Designing a minibinder for a helix-turn-helix domain protein

How can a small protein cover a surface where greasy side chains lie among charged ones and exposed backbone? Burying hydrocarbon pays, but every polar group taken out of water needs a new partner. That was the problem posed by this site on a helix-turn-helix domain protein from Alphaproteobacteria. All structures and outcomes here were computed, so they are plausible predictions that have not been checked by measurement.

The target sequence: MSAPQIIRTPGGEELVVLPRAEYEALVDRADHQAEDADDTAIYDARKAELAAGGVVLPPEVSAAILRGESRLKAIRNWRDETQLHLNFKTGISQGYLSDLESGRRTGTPETIAKLAQALNVPVEWLS

The starting minibinder, 63 residues long: MKTLAEVVAERLIEAARQGRLGKTPIEIHFLGPREEREVYRILRRLAKKHGIDVSSFRVVFDV

This is the structural model for those sequences.
Amino acid sequence: MSAPQIIRTPGGEELVVLPRAEYEALVDRADHQAEDADDTAIYDARKAELAAGGVVLPPEVSAAILRGESRLKAIRNWRDETQLHLNFKTGISQGYLSDLESGRRTGTPETIAKLAQALNVPVEWLS
Amino acid sequence: MKTLAEVVAERLIEAARQGRLGKTPIEIHFLGPREEREVYRILRRLAKKHGIDVSSFRVVFDV
Repeated sequence: MSAPQIIRTPGGEELVVLPRAEYEALVDRADHQAEDADDTAIYDARKAELAAGGVVLPPEVSAAILRGESRLKAIRNWRDETQLHLNFKTGISQGYLSDLESGRRTGTPETIAKLAQALNVPVEWLS
Repeated sequence: MKTLAEVVAERLIEAARQGRLGKTPIEIHFLGPREEREVYRILRRLAKKHGIDVSSFRVVFDV
């Protein structure tokens, strides 16, 4: 097999089958356990910084998109915002918002800019 | 039964087919370098099947 195998146990665990040398290399990296704990915190902060800078979508938004939400809906939910509130803030009707979120319509650049402003996100997230 | 890489690749294809991906990359967690490569391998295969240009995907994997 050219790729590592993931085997699921009856209890729901996932096991990875590796050549011994690869396992030993991973164990060597894990020898930095204190560094691992600090790395997790730094890693989460780095991801939040990148998301705030508009380089990548936030992890929660990304997960929602993979689950089937449009970008607009995922970002709106991440901001804890309703279509009704967006209607109030932007003047964009709830029907039009629904069309945008379903993908039935593509918003004009002006509409996208209004939504980005109202949701306080970079316009690039909605483009 | 599907591997994690297969699930991720399939979800990416469906997101692309439904126009849910845009210019700003999405970020995918919990994959090591090995799973990341496997996702791209599967993604190329599925994108060819569906007529999608793999180079148009904008995904950043966990660094």

At the outset, the binder met the target mainly through its first helix, the following loop and its first strand. Each round made substitutions in the current lead, the best binder so far, and was judged against it.

1. The first round was Arg20Gln+Lys23Glu+Ile28Val. The binder's loop residue Arg20 lay along target Gly68, Glu69 and Ser70 and hydrogen-bonded with Ile65 and Arg71; binder Lys23 and Ile28 met target Ser127 and Leu66, respectively. Predicted binding was much weaker. Gln20 reached only target Ser70 and Arg71, Glu23 kept just its backbone bond, and Val28 scarcely reached Leu66. Lost packing probably mattered, though no single substitution could be blamed.

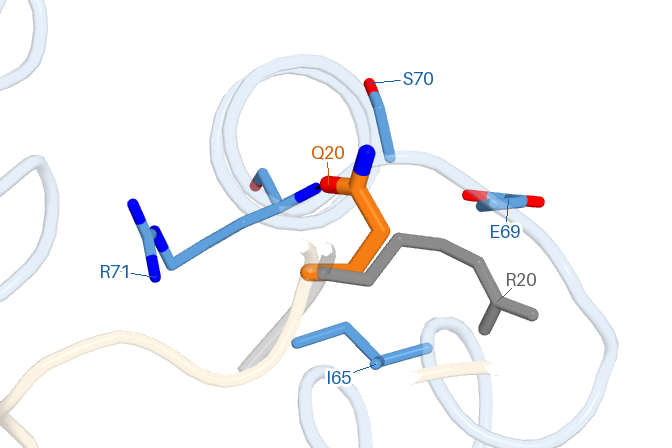
Arg20Gln is shown with the old side chain in gray, the new one in orange, and target Ile65, Glu69, Ser70 and Arg71 in blue. These views use one predicted model apiece and draw its polar contacts as dashes; the text goes by what most predictions agree on, which may be fewer bonds.

2. Arg20Phe+Ile26Asn+Glu27Tyr changed the same arginine and the first strand, where Ile26 touched target Ser62 and Leu66, and Glu27 touched target Val56 and Ser62. This variant was predicted to bind far worse. It could not be placed reliably on the target, so no new contacts were available to explain why.

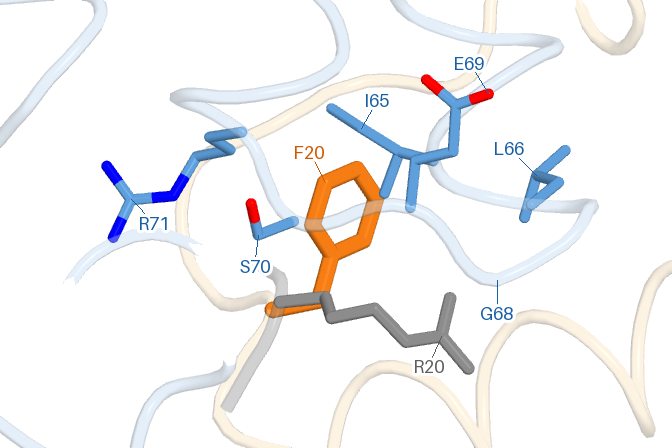
Arg20Phe appears beside target Ile65, Leu66 and Gly68 through Arg71.

3. In Ala15Ile+Thr24Val+Glu35Leu, the two helix positions had no lasting target contact, while Thr24, in the loop, nestled among target Val55, Val56, Leu57 and Trp125 and hydrogen-bonded to the Glu124 backbone. The combination was computed to be strongly unfavorable. No trustworthy bound arrangement emerged, leaving the cause open.

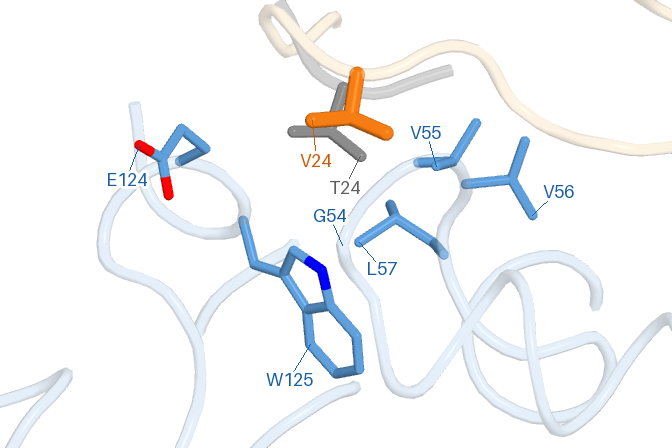
Thr24Val is drawn among target Val55, Val56, Leu57, Glu124 and Trp125.

4. Arg11Phe+His29Trp+Val63Phe introduced aromatic rings. Arg11, on the first helix, had touched target Leu66, the loop's His29 had touched target Pro59, and terminal Val63 had no steady partner. The modelled interface deteriorated. The binder shifted, Phe11 added target Thr9, Trp29 stayed on Pro59 and Phe63 remained free, none of which accounted for the decline.

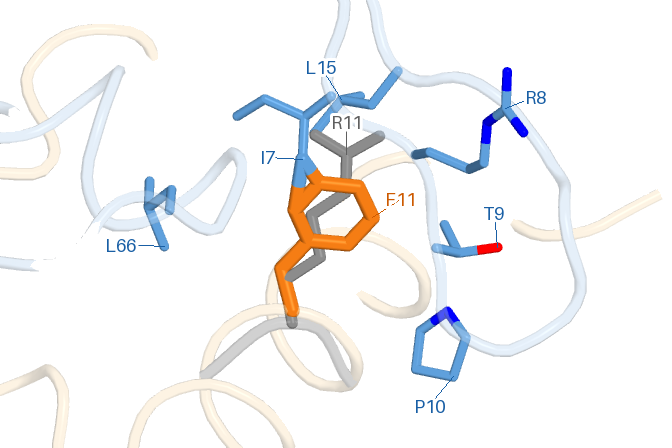
Arg11Phe is shown near target Thr9, Leu15 and Leu66.

5. Thr24Val was then tried alone, removing the hydroxyl that bonded to the backbone of target Glu124. Predicted binding was about the same. Valine rested against target Val56, Leu57, Glu124 and Trp125, suggesting that a similarly shaped nonpolar group could do without the hydrogen bond. By itself, then, this substitution did not explain round 3.

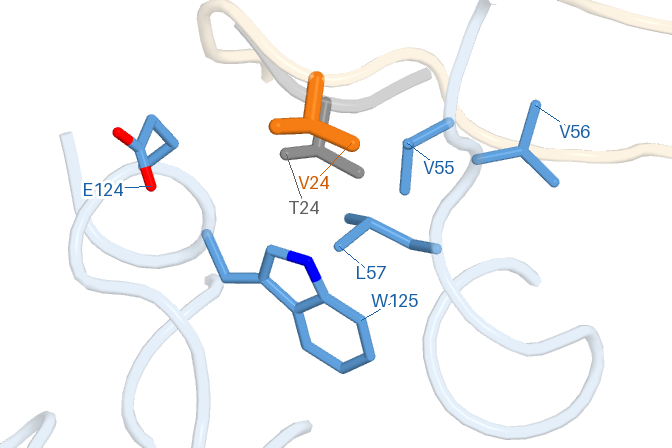
Thr24Val sits beside target Val55, Val56, Leu57, Glu124 and Trp125.

6. Val60Ala shortened a second-strand side chain that leaned on target Val56. The change was computed to be roughly neutral. Alanine still met Val56 and also reached target Leu50, so a methyl group apparently sufficed in this design.

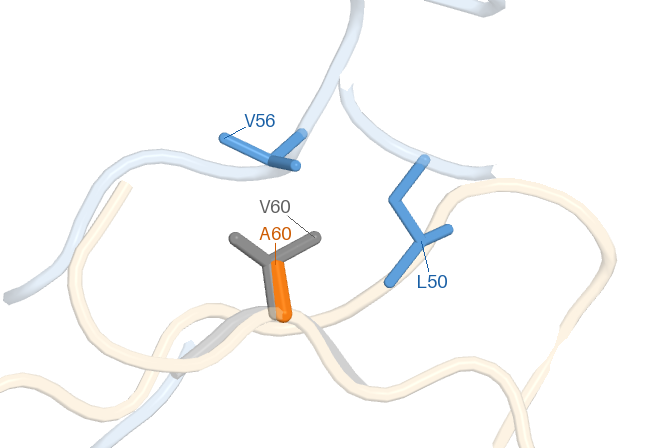
Val60Ala is shown with target Leu50 and Val56.

7. Leu12Phe enlarged a first-helix residue resting on target Leu66. The result was expected to be a weaker binder. Phenylalanine touched the same leucine and gained nothing else; perhaps the rigid ring fitted less comfortably, although the contacts did not show this.

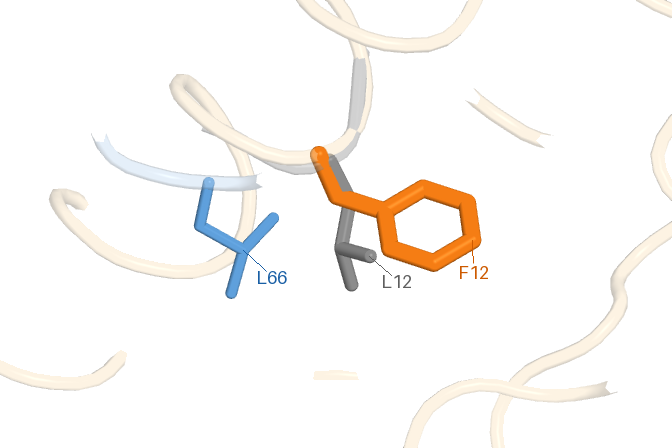
Leu12Phe appears next to target Leu66.

8. Glu27Val replaced a first-strand glutamate that lay against target Val56 while its backbone hydrogen-bonded to target Ser62. Predicted binding was stronger, and this became the current lead. Valine kept the backbone bond and settled against target Pro59. A branched, strand-favoring side chain plausibly suited this nonpolar patch better than a carboxylate, which is costly to take out of water.

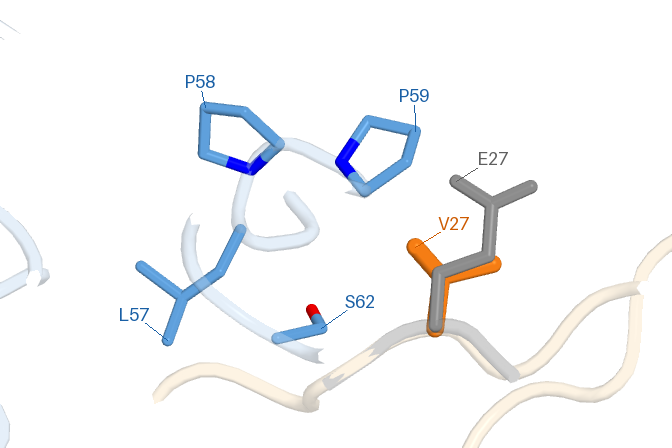
Glu27Val is drawn with target Leu57, Pro58, Pro59 and Ser62.

9. Val27Phe+Ser56Trp+Val59Ile altered that valine on target Pro59, along with loop and second-strand residues lacking steady contacts. The modelled interface neither improved nor deteriorated, and the current lead stayed. Phe27 covered target Val56 as well as Pro59, Trp56 found no partner, and Ile59 grazed target Arg46. Opposing effects may have cancelled.

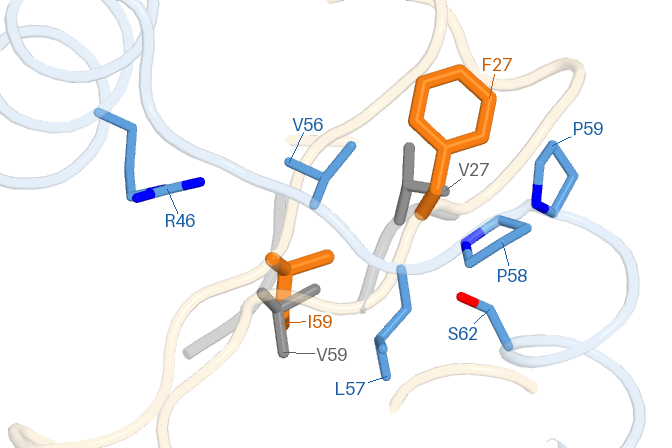
Val27Phe and Val59Ile are shown with target Arg46, Val56, Pro59 and Ser62.

10. Val59Ile came next on its own, at a strand position with no lasting hold on the target. It was predicted to bind better and was carried forward. Isoleucine made no steady contact either, but the binder moved on the target. The extra carbon may have adjusted the binder's internal packing; direct contacts offered no explanation.

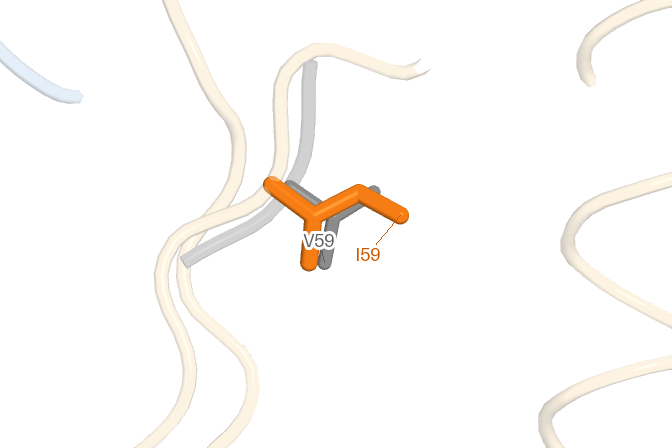
Val59Ile is shown with no target residue near enough to draw.

11. Thr24Val+Pro25Leu+Gly32Ser changed three loop residues. Thr24 occupied its site by target Trp125, Pro25 touched target Val56 and paired backbones with Leu57, and Gly32 had no steady partner. The modelled interface improved, giving a new current lead. Leu25 reached target Arg46, Glu49 and Leu50 and added a backbone bond with Val55; Val24 filled threonine's site, and Ser32 stayed free. The binder also shifted, bringing its Tyr40, Arg44 and Ser55 onto target Asp39, Glu35 and Ile42, respectively. The broader footprint probably helped, but no substitution could be credited separately.

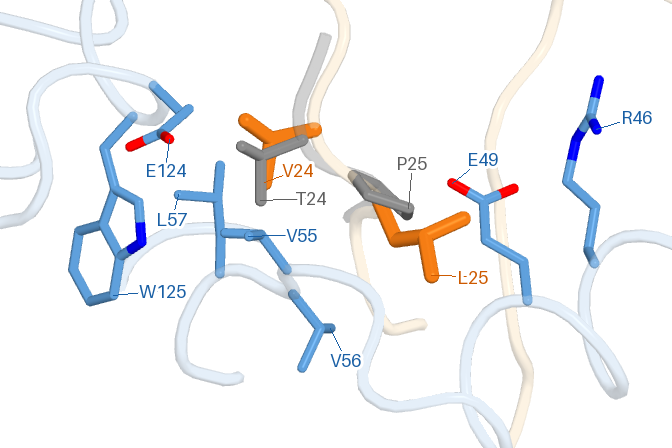
Thr24Val and Pro25Leu appear among target Arg46, Glu49, Val55, Val56, Leu57 and Trp125.

12. Phe61Ile exchanged a second-strand ring that lay against target Tyr43. Predicted binding was far weaker. Isoleucine left the tyrosine and only brushed target Lys47, while binder Leu25 lost its contact with target Leu50 and its bond with Val55. A new salt bridge from binder Glu36 to Lys47 apparently could not replace the aromatic packing.

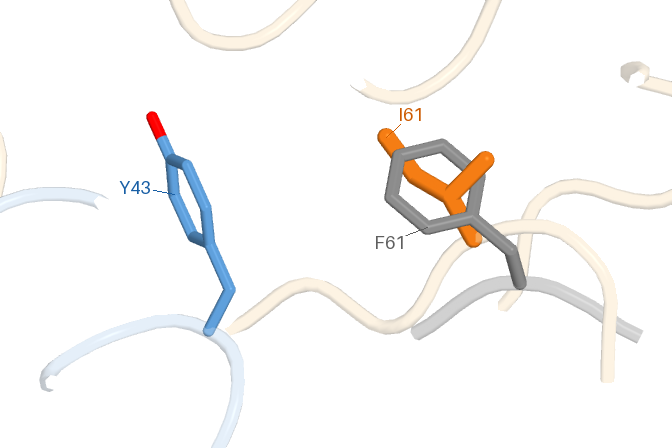
Phe61Ile is shown beside target Tyr43.

13. Val60Asp put a charge where valine now touched target Arg46 and Leu50. This was computed to be highly unfavorable. Aspartate kept only Leu50 and formed no salt bridge with the arginine. Since alanine had been tolerated in an earlier lead, charge beside a nonpolar surface seemed a likelier cause than the loss of valine's shape.

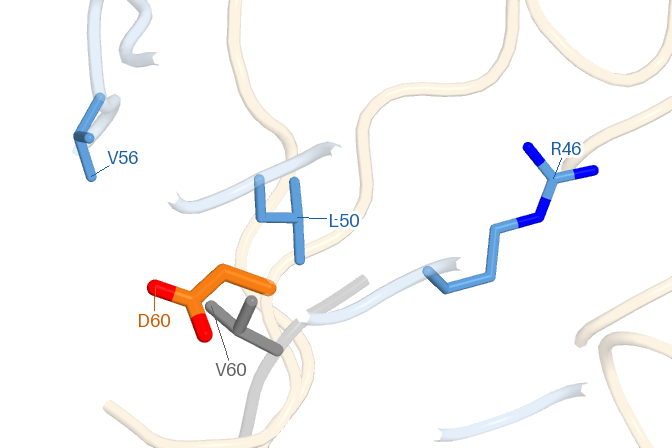
Val60Asp is drawn with target Arg46, Leu50 and Val56.

14. Leu21Ala trimmed a loop residue that only skimmed target Ile65 and Arg71. The variant was expected to be a much weaker binder. Alanine still grazed Arg71, but binder Val24 lost target Val56 and binder Val60 lost target Arg46. The leucine may have braced the loop, mattering more than its faint contacts implied.

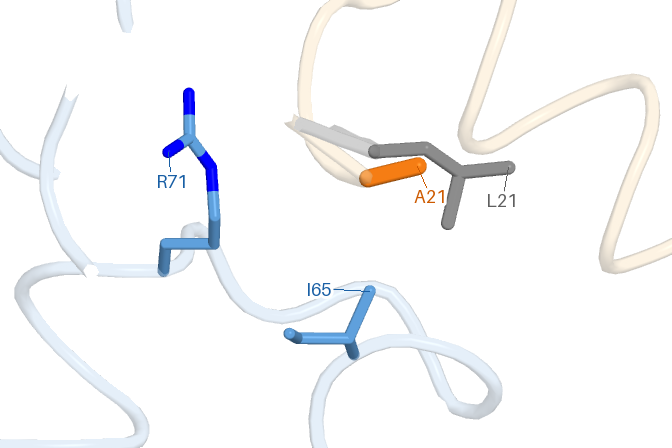
Leu21Ala appears near target Ile65 and Arg71.

15. Ile26Val removed a carbon from a first-strand residue touching target Ser62. Predicted binding was essentially unchanged, and isoleucine stayed in the current lead. Valine made the same contact, suggesting that the extra carbon contributed little.

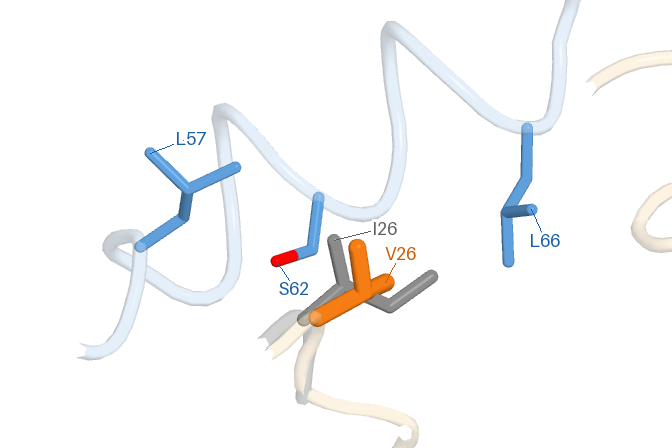
Ile26Val is shown with target Leu57, Ser62 and Leu66.

16. Gly22Asn+Glu36Pro+Phe61Leu changed a loop glycine lying just within reach of target Arg71 and Ser127, a helix glutamate hydrogen-bonded to target Tyr43, and the ring against that tyrosine. The modelled interface deteriorated sharply. Asn22 met Arg71 and bonded to the target's Trp125 backbone, but Pro36 lost Tyr43, Leu61 hardly reached it, and binder Arg20 lost its bond to Arg71. Loop strain, proline in a helix or the missing ring could each have contributed.

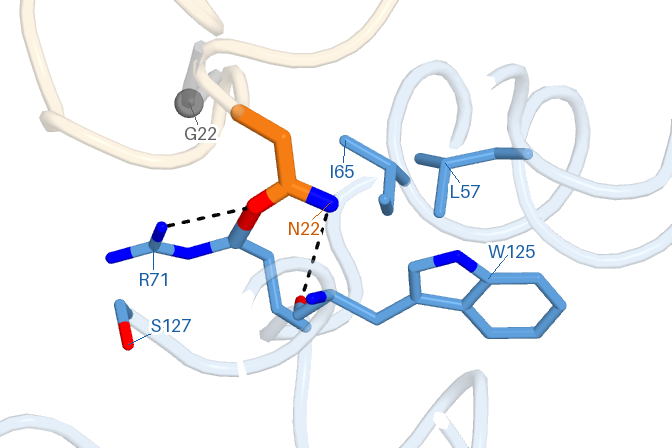
Gly22Asn is drawn among target Ile65, Arg71, Trp125 and Ser127.

17. Val24Trp placed a large ring where valine sat among target Val55, Val56, Leu57, Glu124 and Trp125. It was predicted to bind worse. Tryptophan reached target Ile65 and Arg71 and bonded to the backbone of Trp125 and Ser127, but gave up Val56 and Glu124, while binder Arg20 lost its bond to Arg71. The site seemed better matched to compact threonine or valine.

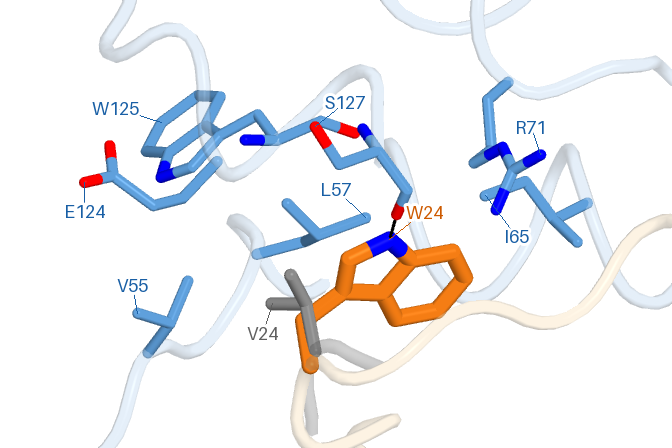
Val24Trp appears with target Val55, Leu57, Ile65, Arg71, Trp125 and Ser127.

18. Gly22Ser gave a small side chain to the glycine that lightly touched target Arg71 and Ser127. Predicted binding was much weaker. Serine hydrogen-bonded to Arg71, yet binder Val24 lost target Val56 and Glu124, and binder Ser55 lost target Ile42. The loop may have needed glycine's backbone freedom, which would also fit round 16.

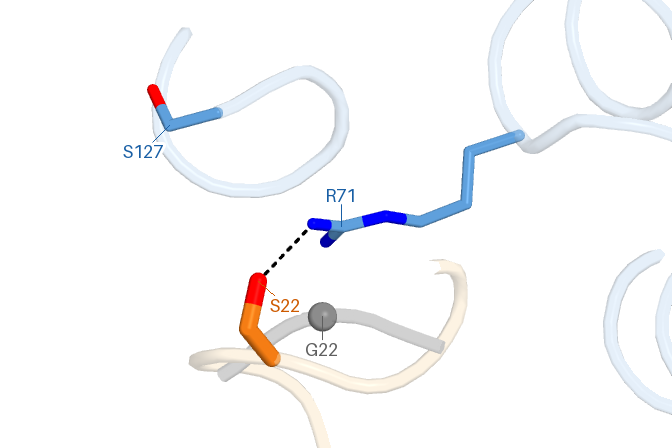
Gly22Ser is shown beside target Arg71 and Ser127.

The best design overall was the one from round 11, carrying Thr24Val+Pro25Leu+Glu27Val+Gly32Ser+Val59Ile. It was predicted to bind far better than the starting design, and its interface was modelled with confidence.

Its sequence: MKTLAEVVAERLIEAARQGRLGKVLIVIHFLSPREEREVYRILRRLAKKHGIDVSSFRIVFDV

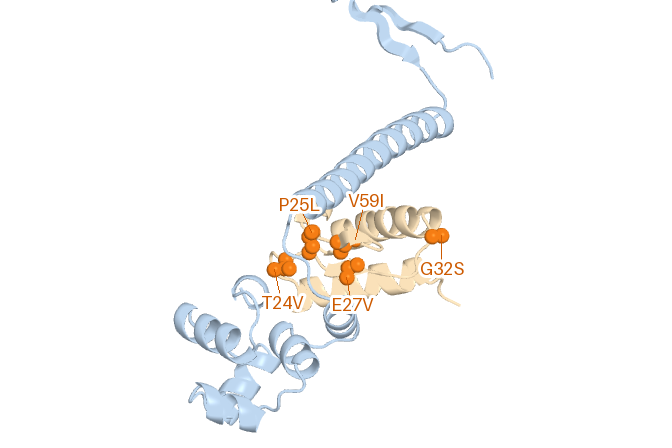
The whole final complex is shown with the target in pale blue, the binder in pale orange, and side chains that differ from the start as orange spheres.

What did this target want? The predictions favored a nonpolar stretch at binder positions 24 to 28, with backbone hydrogen bonds to target Val55, Leu57 and Ser62. That meant compact valine or threonine at 24, isoleucine or valine at 26, and valine over glutamate at 27, beside target Pro59. Leucine at 25 extended the stretch toward target Leu50, though it was never tested alone.

On one flank, the favored design kept binder Leu12 on target Leu66 and binder Arg20 along the target's loop, followed by leucine at 21 and glycine at 22. On the other, it had an aromatic ring at 61 against target Tyr43, an uncharged residue at 60 and isoleucine at 59, with salt bridges from binder Arg44 and Arg58 to target Asp39 and Glu49, respectively. The predictions argued against bulky rings at binder positions 12 and 24, a carboxylate at 60, trimming 21, adding a side chain at 22 or removing the ring at 61, even where such a change brought a new hydrogen bond or salt bridge.